# Editing a nanobody against a Bacteroidota HPt domain-containing protein

Target, an HPt domain-containing protein from Bacteroidota: MDDKNNLIDLTYLNEISDGSNELIHDLIHLFFVQIPEYQAALNDLHDKKDWFNLGRMAHKAKAAILMVGMQELAQELKKLEENAKEEKNIHEYKEIIVKFVRDSNAAIKELQEIKNKL

Starting nanobody, numbered sequentially along the chain: QVQLVETGGGLVQPGGSLRLSCTASGFTSSGLVMNWVRQAPGKGLEWLSGISYKGSKISYADSVKGRFTISRDNAKNTLYLQMNSLQPDDTAVYFCARDLLFSKEPDPDDFDYWGQGTQVTVSS

Folding the sequences together gives this model.
């Protein structure tokens, strides 16, 4: 219990899957497939100033992040989603996207280790 | 790849019943949260019901509560929608769709995997 930098909380996954390791394994793999797609889409939509679709993508990214228990990042993505819908605080969007990319890459590394133990 | 295929649609008289099936295949065949959505002619998407993997969380839109029942059989990778007391206003294309998070009012525009849909027509 000495992990000072544990990003992942499996509480939701265990609850909704009723502890099925096979389902958890499949959902972790889905996370690995989807996160790079979300990272690319968020950056592309920001570059195109497509705020409506940026907000929709932030919502999808938030769902994946919440599934693995990353509450702080999920709050940042919720802010992006809500602000993009109203085109407010646009200067903050890139910073949130950068944080998402950094933290979701770290999450992938932790989940790889967790997946190997299933 | 991931495929969701709906079956069981067709023509039914008012007051009748119909059972829709959605069979999943591919990597995500188990589906964490599965949903039914419909689209009536000339209208937008309407979320109807959602169910978690083990069925411990179930939600319904008010428009169908009491008439429609969602269920799933994970051994068959199949999602069901039992529709009773059908009326002409229930005429639509019915889709199954997947989501990662359970919600009492999800936004169908955010679902990541969709079936092709099955037509249900309620008419004399």
């Amino acid at each position: 219990m000495d992990d000072k930098n544990n990003l992942i909380d499996l509480t939701y996954l265990n609850e909704i899957s009723d502890g099925s390791n096979e389902l958890i394994h499949d959902l972790i793999h889905l996370f690995f497939v989807q996160i790079p797609e979300y990272q690319a889409a968020l950056n592309d939509l920001h570059d195109k100033k497509d705020w409506f679709n940026l907000g929709r993508m932030a919502h999808k990214a938030k769902a994946a992040i919440l599934m693995v228990g990353m509450q702080e990042l999920a709050q940042e993505l919720k802010k992006l989603e809500e602000n993009a819908k109203e085109e407010k605080n646009i200067h903050e969007y890139k910073e949130i996207i950068v944080k998402f990319v950094r933290d979701s890459n770290a999450a992938i590394k932790e989940l790889q280790e967790i997946k190997n133990k299933l | 790849q991931v495929q969701l295929v709906e079956t069981g649609g067709g023509l039914v008289q008012p007051g009748g019943s119909l059972r829709l099936s959605c069979t999943a295949s591919g990597f995500t065949s188990s589906g964490l949260v599965m949903n039914w959505v419909r689209q009536a002619p000339g209208k937008g998407l309407e979320w109807l019901s959602g169910i978690s993997y083990k069925g411990s969380k179930i939600s319904y839109a008010d428009s169908v509560k009491g008439r429609f029942t969602i269920s799933r059989d994970n051994a068959k990778n199949t999602l069901y929608l039992q529709m009773n007391s059908l009326q002409p206003d229930d005429t639509a294309v019915y889709f199954c769709a997947r989501d990662l998070l359970f919600s009492k009012e999800p936004d169908p525009d955010d679902f990541d995997y969709w079936g092709q849909g099955t037509q249900v027509t309620v008419s004399s």

All structures and binding outcomes here were computed, and none was measured.

## D110W

For D110W, the predicted call was worse. In the starting nanobody, D110 in the CDR3 loop lay against target H59 and hydrogen-bonded to it. With tryptophan there, the binder could not be placed reliably. A large indole was probably a poor substitute for a short, polar hydrogen-bond partner. The starting sequence remained the working design.

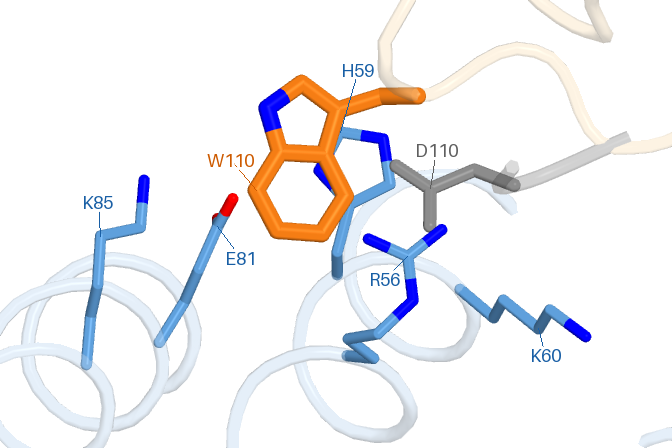
D110W, with the old side chain in gray, the new one in orange, and target residues including R56, H59 and K60 in blue. These views use one predicted model apiece and draw its polar contacts as dashes; the text follows the consensus of the predictions, so the two can differ.

## K57F

Under K57F, the interface was predicted to weaken. Binder K57, in CDR2, had touched target E15 and I16 and formed a salt bridge with E15. Phenylalanine cannot supply that positive charge, a plausible cause of the loss, although the mutant gave no dependable structure to inspect. The edit was dropped.

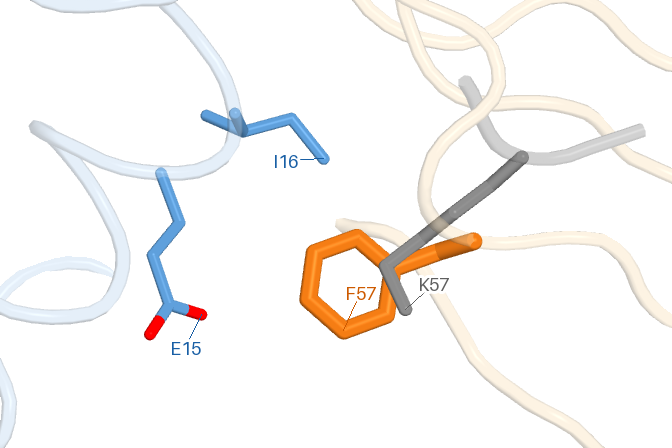
K57F beside target E15 and I16.

## D99S

Tighter binding was computed for D99S. Neither aspartate nor serine at this CDR3 position held a consistent contact with the target, and binder D110 even lost its packing against target H59. The contacts therefore did not explain the gain. This mutant became the working design.

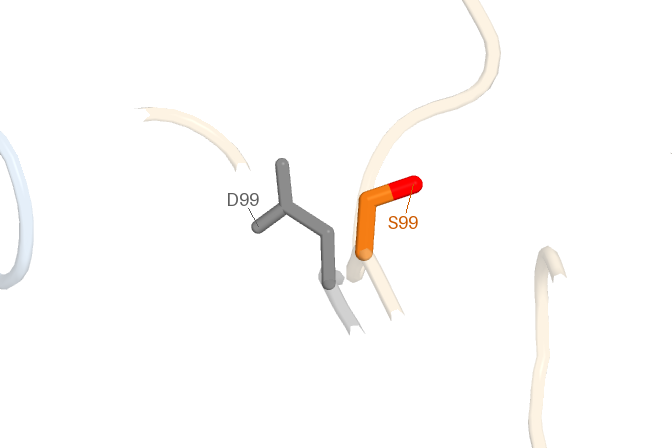
D99S, with no target residue near enough to draw.

## T28S+S56T+R98K+L101I

For T28S+S56T+R98K+L101I, the prediction was far worse. Beforehand, binder T28 in CDR1 had grazed target D26, and S56 in CDR2 had hydrogen-bonded to target D18. In CDR3, R98 had brushed target L30, while L101 rested against target Y12, A63 and L66.

Each edit looked conservative, yet together they left no credible binding arrangement. No single edit could be blamed, and all were discarded.

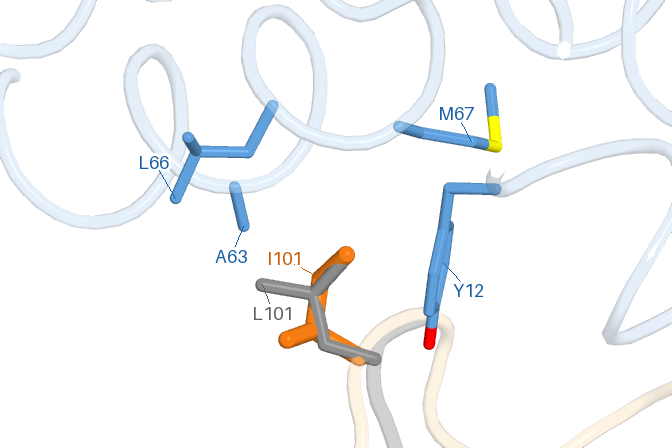
The L101I edit near target Y12, A63, L66 and M67.

## S30R

Under S30R, the modelled interface became stronger. Serine at this CDR1 position had made no lasting contact. Arginine lay along target E22 and L23 and formed salt bridges with E22 and D26, while binder K54 gained packing against target L23. A long, positively charged side chain apparently suited this acidic patch beyond serine's reach. S30R joined D99S in the working design.

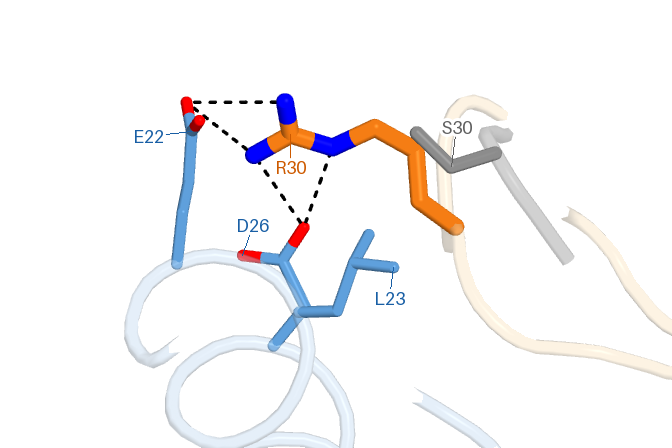
S30R with target E22, L23 and D26.

## F102Y

Weaker binding was computed for F102Y. Both residues at this CDR3 position leaned on target I16 and made a backbone hydrogen bond to target Y12. The unchanged contacts left the cost of the added hydroxyl unexplained, and phenylalanine stayed.

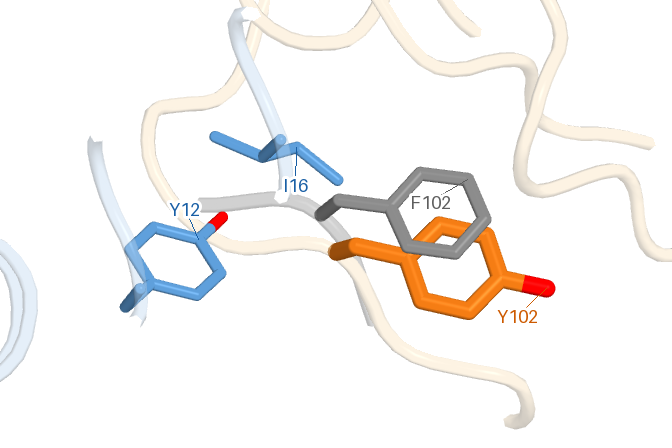
F102Y beside target Y12 and I16.

## L101V

For L101V, the predicted call was far worse. This CDR3 leucine had spanned target Y12, A63, L66 and M67, a largely hydrophobic helical surface. Valine reached only A63. Elsewhere, binder S52 and F102 lost their packing against target I16, as did binder K54 against target L23.

Valine is also nonpolar, but it is shorter and branches closer to the backbone, so reach and shape seemed to matter here. Leucine was retained.

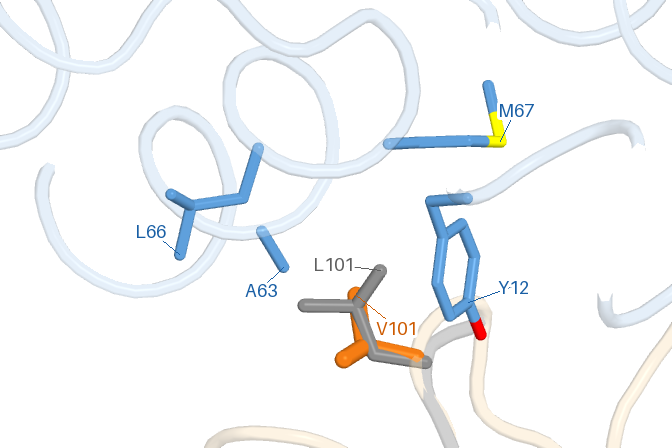
L101V with target Y12, A63, L66 and M67.

## R30V

Under R30V, the interface was expected to be weaker. Valine gave up the CDR1 salt bridges to target E22 and D26 and only skimmed L23. Binder K54 also lost its packing against target L23. Like the original serine, valine lacked length and charge, which supported the earlier reading of this site. Arginine stayed.

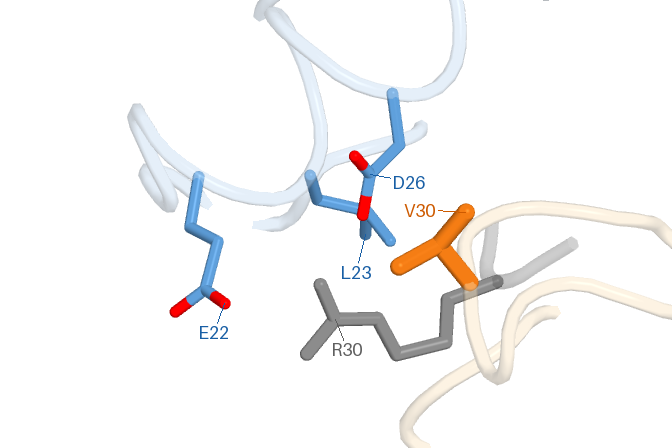
R30V near target E22, L23 and D26.

## R30D+L100Y+F102M+D110S

Much weaker binding was computed for R30D+L100Y+F102M+D110S. In the working design, R30 had paired with target E22 and D26, L100 had nestled against target A63, A64 and M67, and F102 had touched target I16. Binder L100 and F102 had made backbone hydrogen bonds to target Y12, and D110 had hydrogen-bonded to target H59.

The mutant had no trustworthy placement. Charge repulsion at binder position 30 and crowding at 100 were plausible, but their effects could not be separated from the other edits. None was kept.

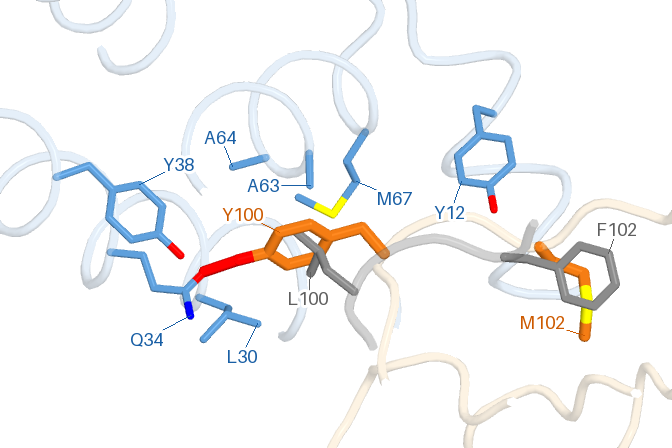
L100Y+F102M amid target residues including Y12, A63, A64 and M67.

## G31H

For G31H, the prediction was worse. This CDR1 glycine had lightly touched target I16, L23 and L27, whereas histidine held no stable contact. Its ring may have been too large or too polar for that hydrophobic patch. The working design was unchanged.

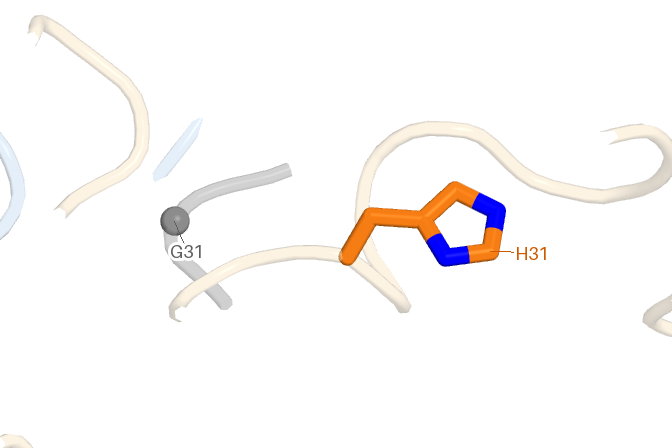
G31H, with the old binder laid onto the new pose and no target residue close enough to draw.

## G31A+V33P+S52N+Y53H

Under G31A+V33P+S52N+Y53H, the predicted interface became stronger. In CDR1, A31 settled against target I16, L23 and L27, which glycine had only grazed. P33 kept valine's faint touch on target Y12 but not on I16. In CDR2, N52 lost serine's contact with target I16, and H53 met target E15 and I16, whereas tyrosine had rested on L23.

The binder also shifted. Its T28 gained packing against target L27, and its D109 gained packing against target R56 and a backbone hydrogen bond to target K60. Binder R30 lost its salt bridges and its packing against target E22.

Alanine's methyl plausibly fitted where histidine had not, but the gain could be assigned only to the group. All four edits entered the working design.

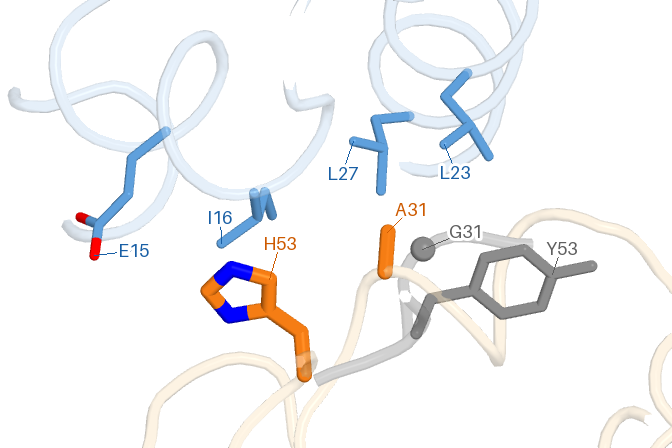
G31A+Y53H with target E15, I16, L23 and L27.

## P33F

Far weaker binding was computed for P33F. The new CDR1 ring reached target I16, binder H53 gained contact with target L23, and binder K54 formed a salt bridge with target D18. However, binder T28 and L32 lost their packing against target L27, and binder A31 against target L23. The bulky ring probably unseated CDR1, costing more than the new contacts returned. Proline stayed.

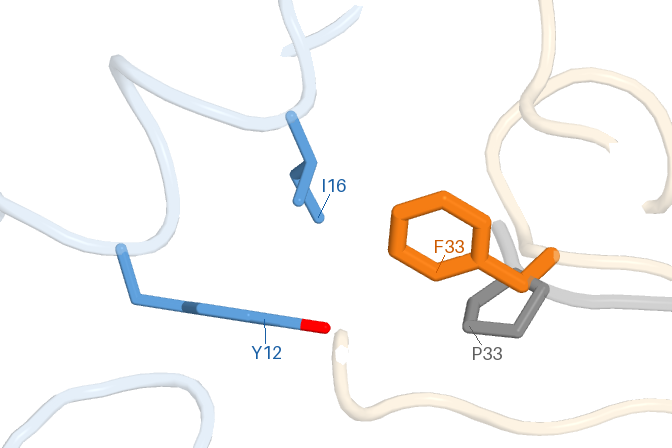
P33F beside target Y12 and I16.

## P33V

For P33V, the predicted call was about the same. Proline had only brushed target Y12, and the restored valine made no persistent contact. This reversion isolated one edit from the earlier group and suggested that proline was not needed for its gain. The working design kept P33.

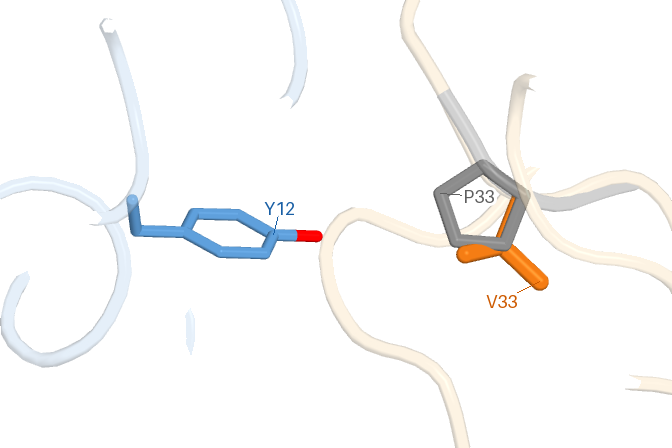
P33V near target Y12.

## L100D

Under L100D, the interface was predicted to become far weaker. This CDR3 leucine had covered target A63, A64 and M67 while its backbone hydrogen-bonded to target Y12. With aspartate, no convincing complex emerged. Burying a charge against nonpolar side chains is costly, which likely compounded the loss of leucine's packing. The edit was rejected.

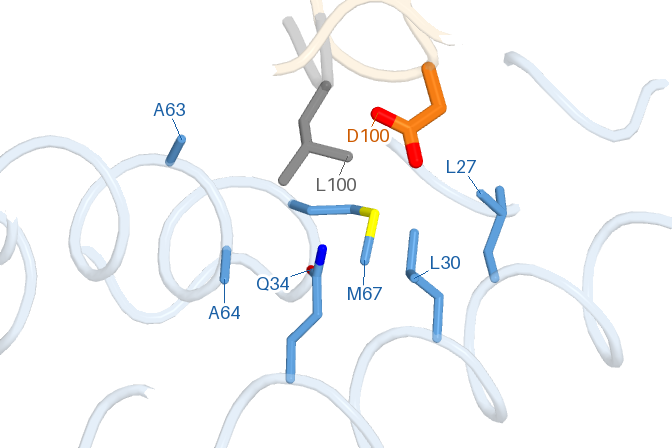
L100D amid target residues including A63, A64 and M67.

## A31G+P33V+H53F+L101V

Much weaker binding was computed for A31G+P33V+H53F+L101V. The edits altered binder residues that had touched target I16, L23 and L27 (A31), Y12 faintly (P33), E15 and I16 (H53), and Y12, A63 and L66 (L101). The mutant's placement was too uncertain to show new contacts.

P33V alone had been neutral, while L101V had been very damaging in an earlier design. That made L101V a suspect without clearing A31G or H53F. None was carried forward.

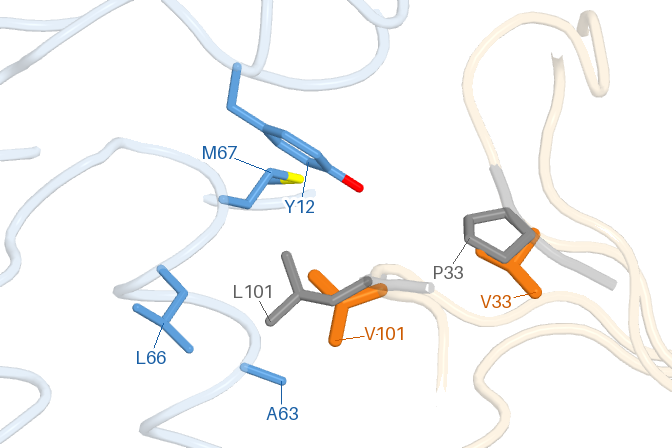
L101V+P33V with target Y12, A63, L66 and M67.

## The resulting design

The best design overall carried S30R+G31A+V33P+S52N+Y53H+D99S. It was predicted to be far better than the start, with a confidently modelled interface.

Final sequence: QVQLVETGGGLVQPGGSLRLSCTASGFTSRALPMNWVRQAPGKGLEWLSGINHKGSKISYADSVKGRFTISRDNAKNTLYLQMNSLQPDDTAVYFCARSLLFSKEPDPDDFDYWGQGTQVTVSS

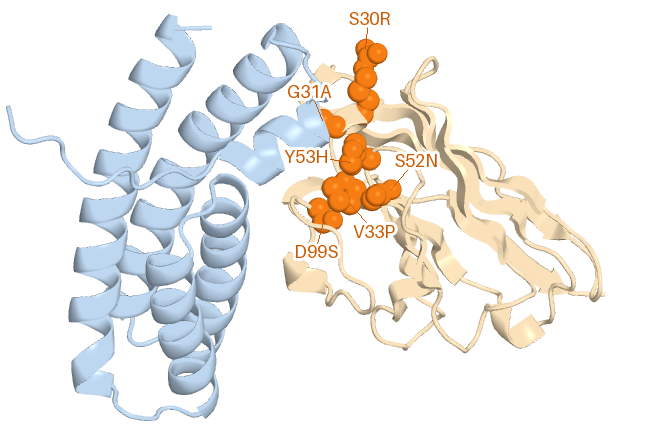
The final complex, with the target in pale blue, the binder in pale orange, and side chains that differ from the start as orange spheres.

## What this target wants from a binder

The predictions favored leucines at binder positions 100 and 101, covering target Y12, A63, A64, L66 and M67. In the best design, CDR1 covered another hydrophobic patch, target I16, L23 and L27, using F27, T28, L32 and a small alanine at 31. Binder H53 lay against target E15 and I16.

The favored polar contacts came from CDR3. Binder D109 formed a salt bridge with target R56, D110 and D112 hydrogen-bonded to target H59 and Q34 respectively, and D109 and F111 made backbone hydrogen bonds to target K60. Single edits also favored serine at binder position 99, phenylalanine at 102, lysine at 57 and arginine at 30, although the salt bridges of the last two were absent from the final interface.

The predictions argued against aspartate at binder position 100, a shorter side chain at 101, and bulky rings at 31, 33 or 110. They favored side chains matched to the available space, since hydrophobic character alone was not enough.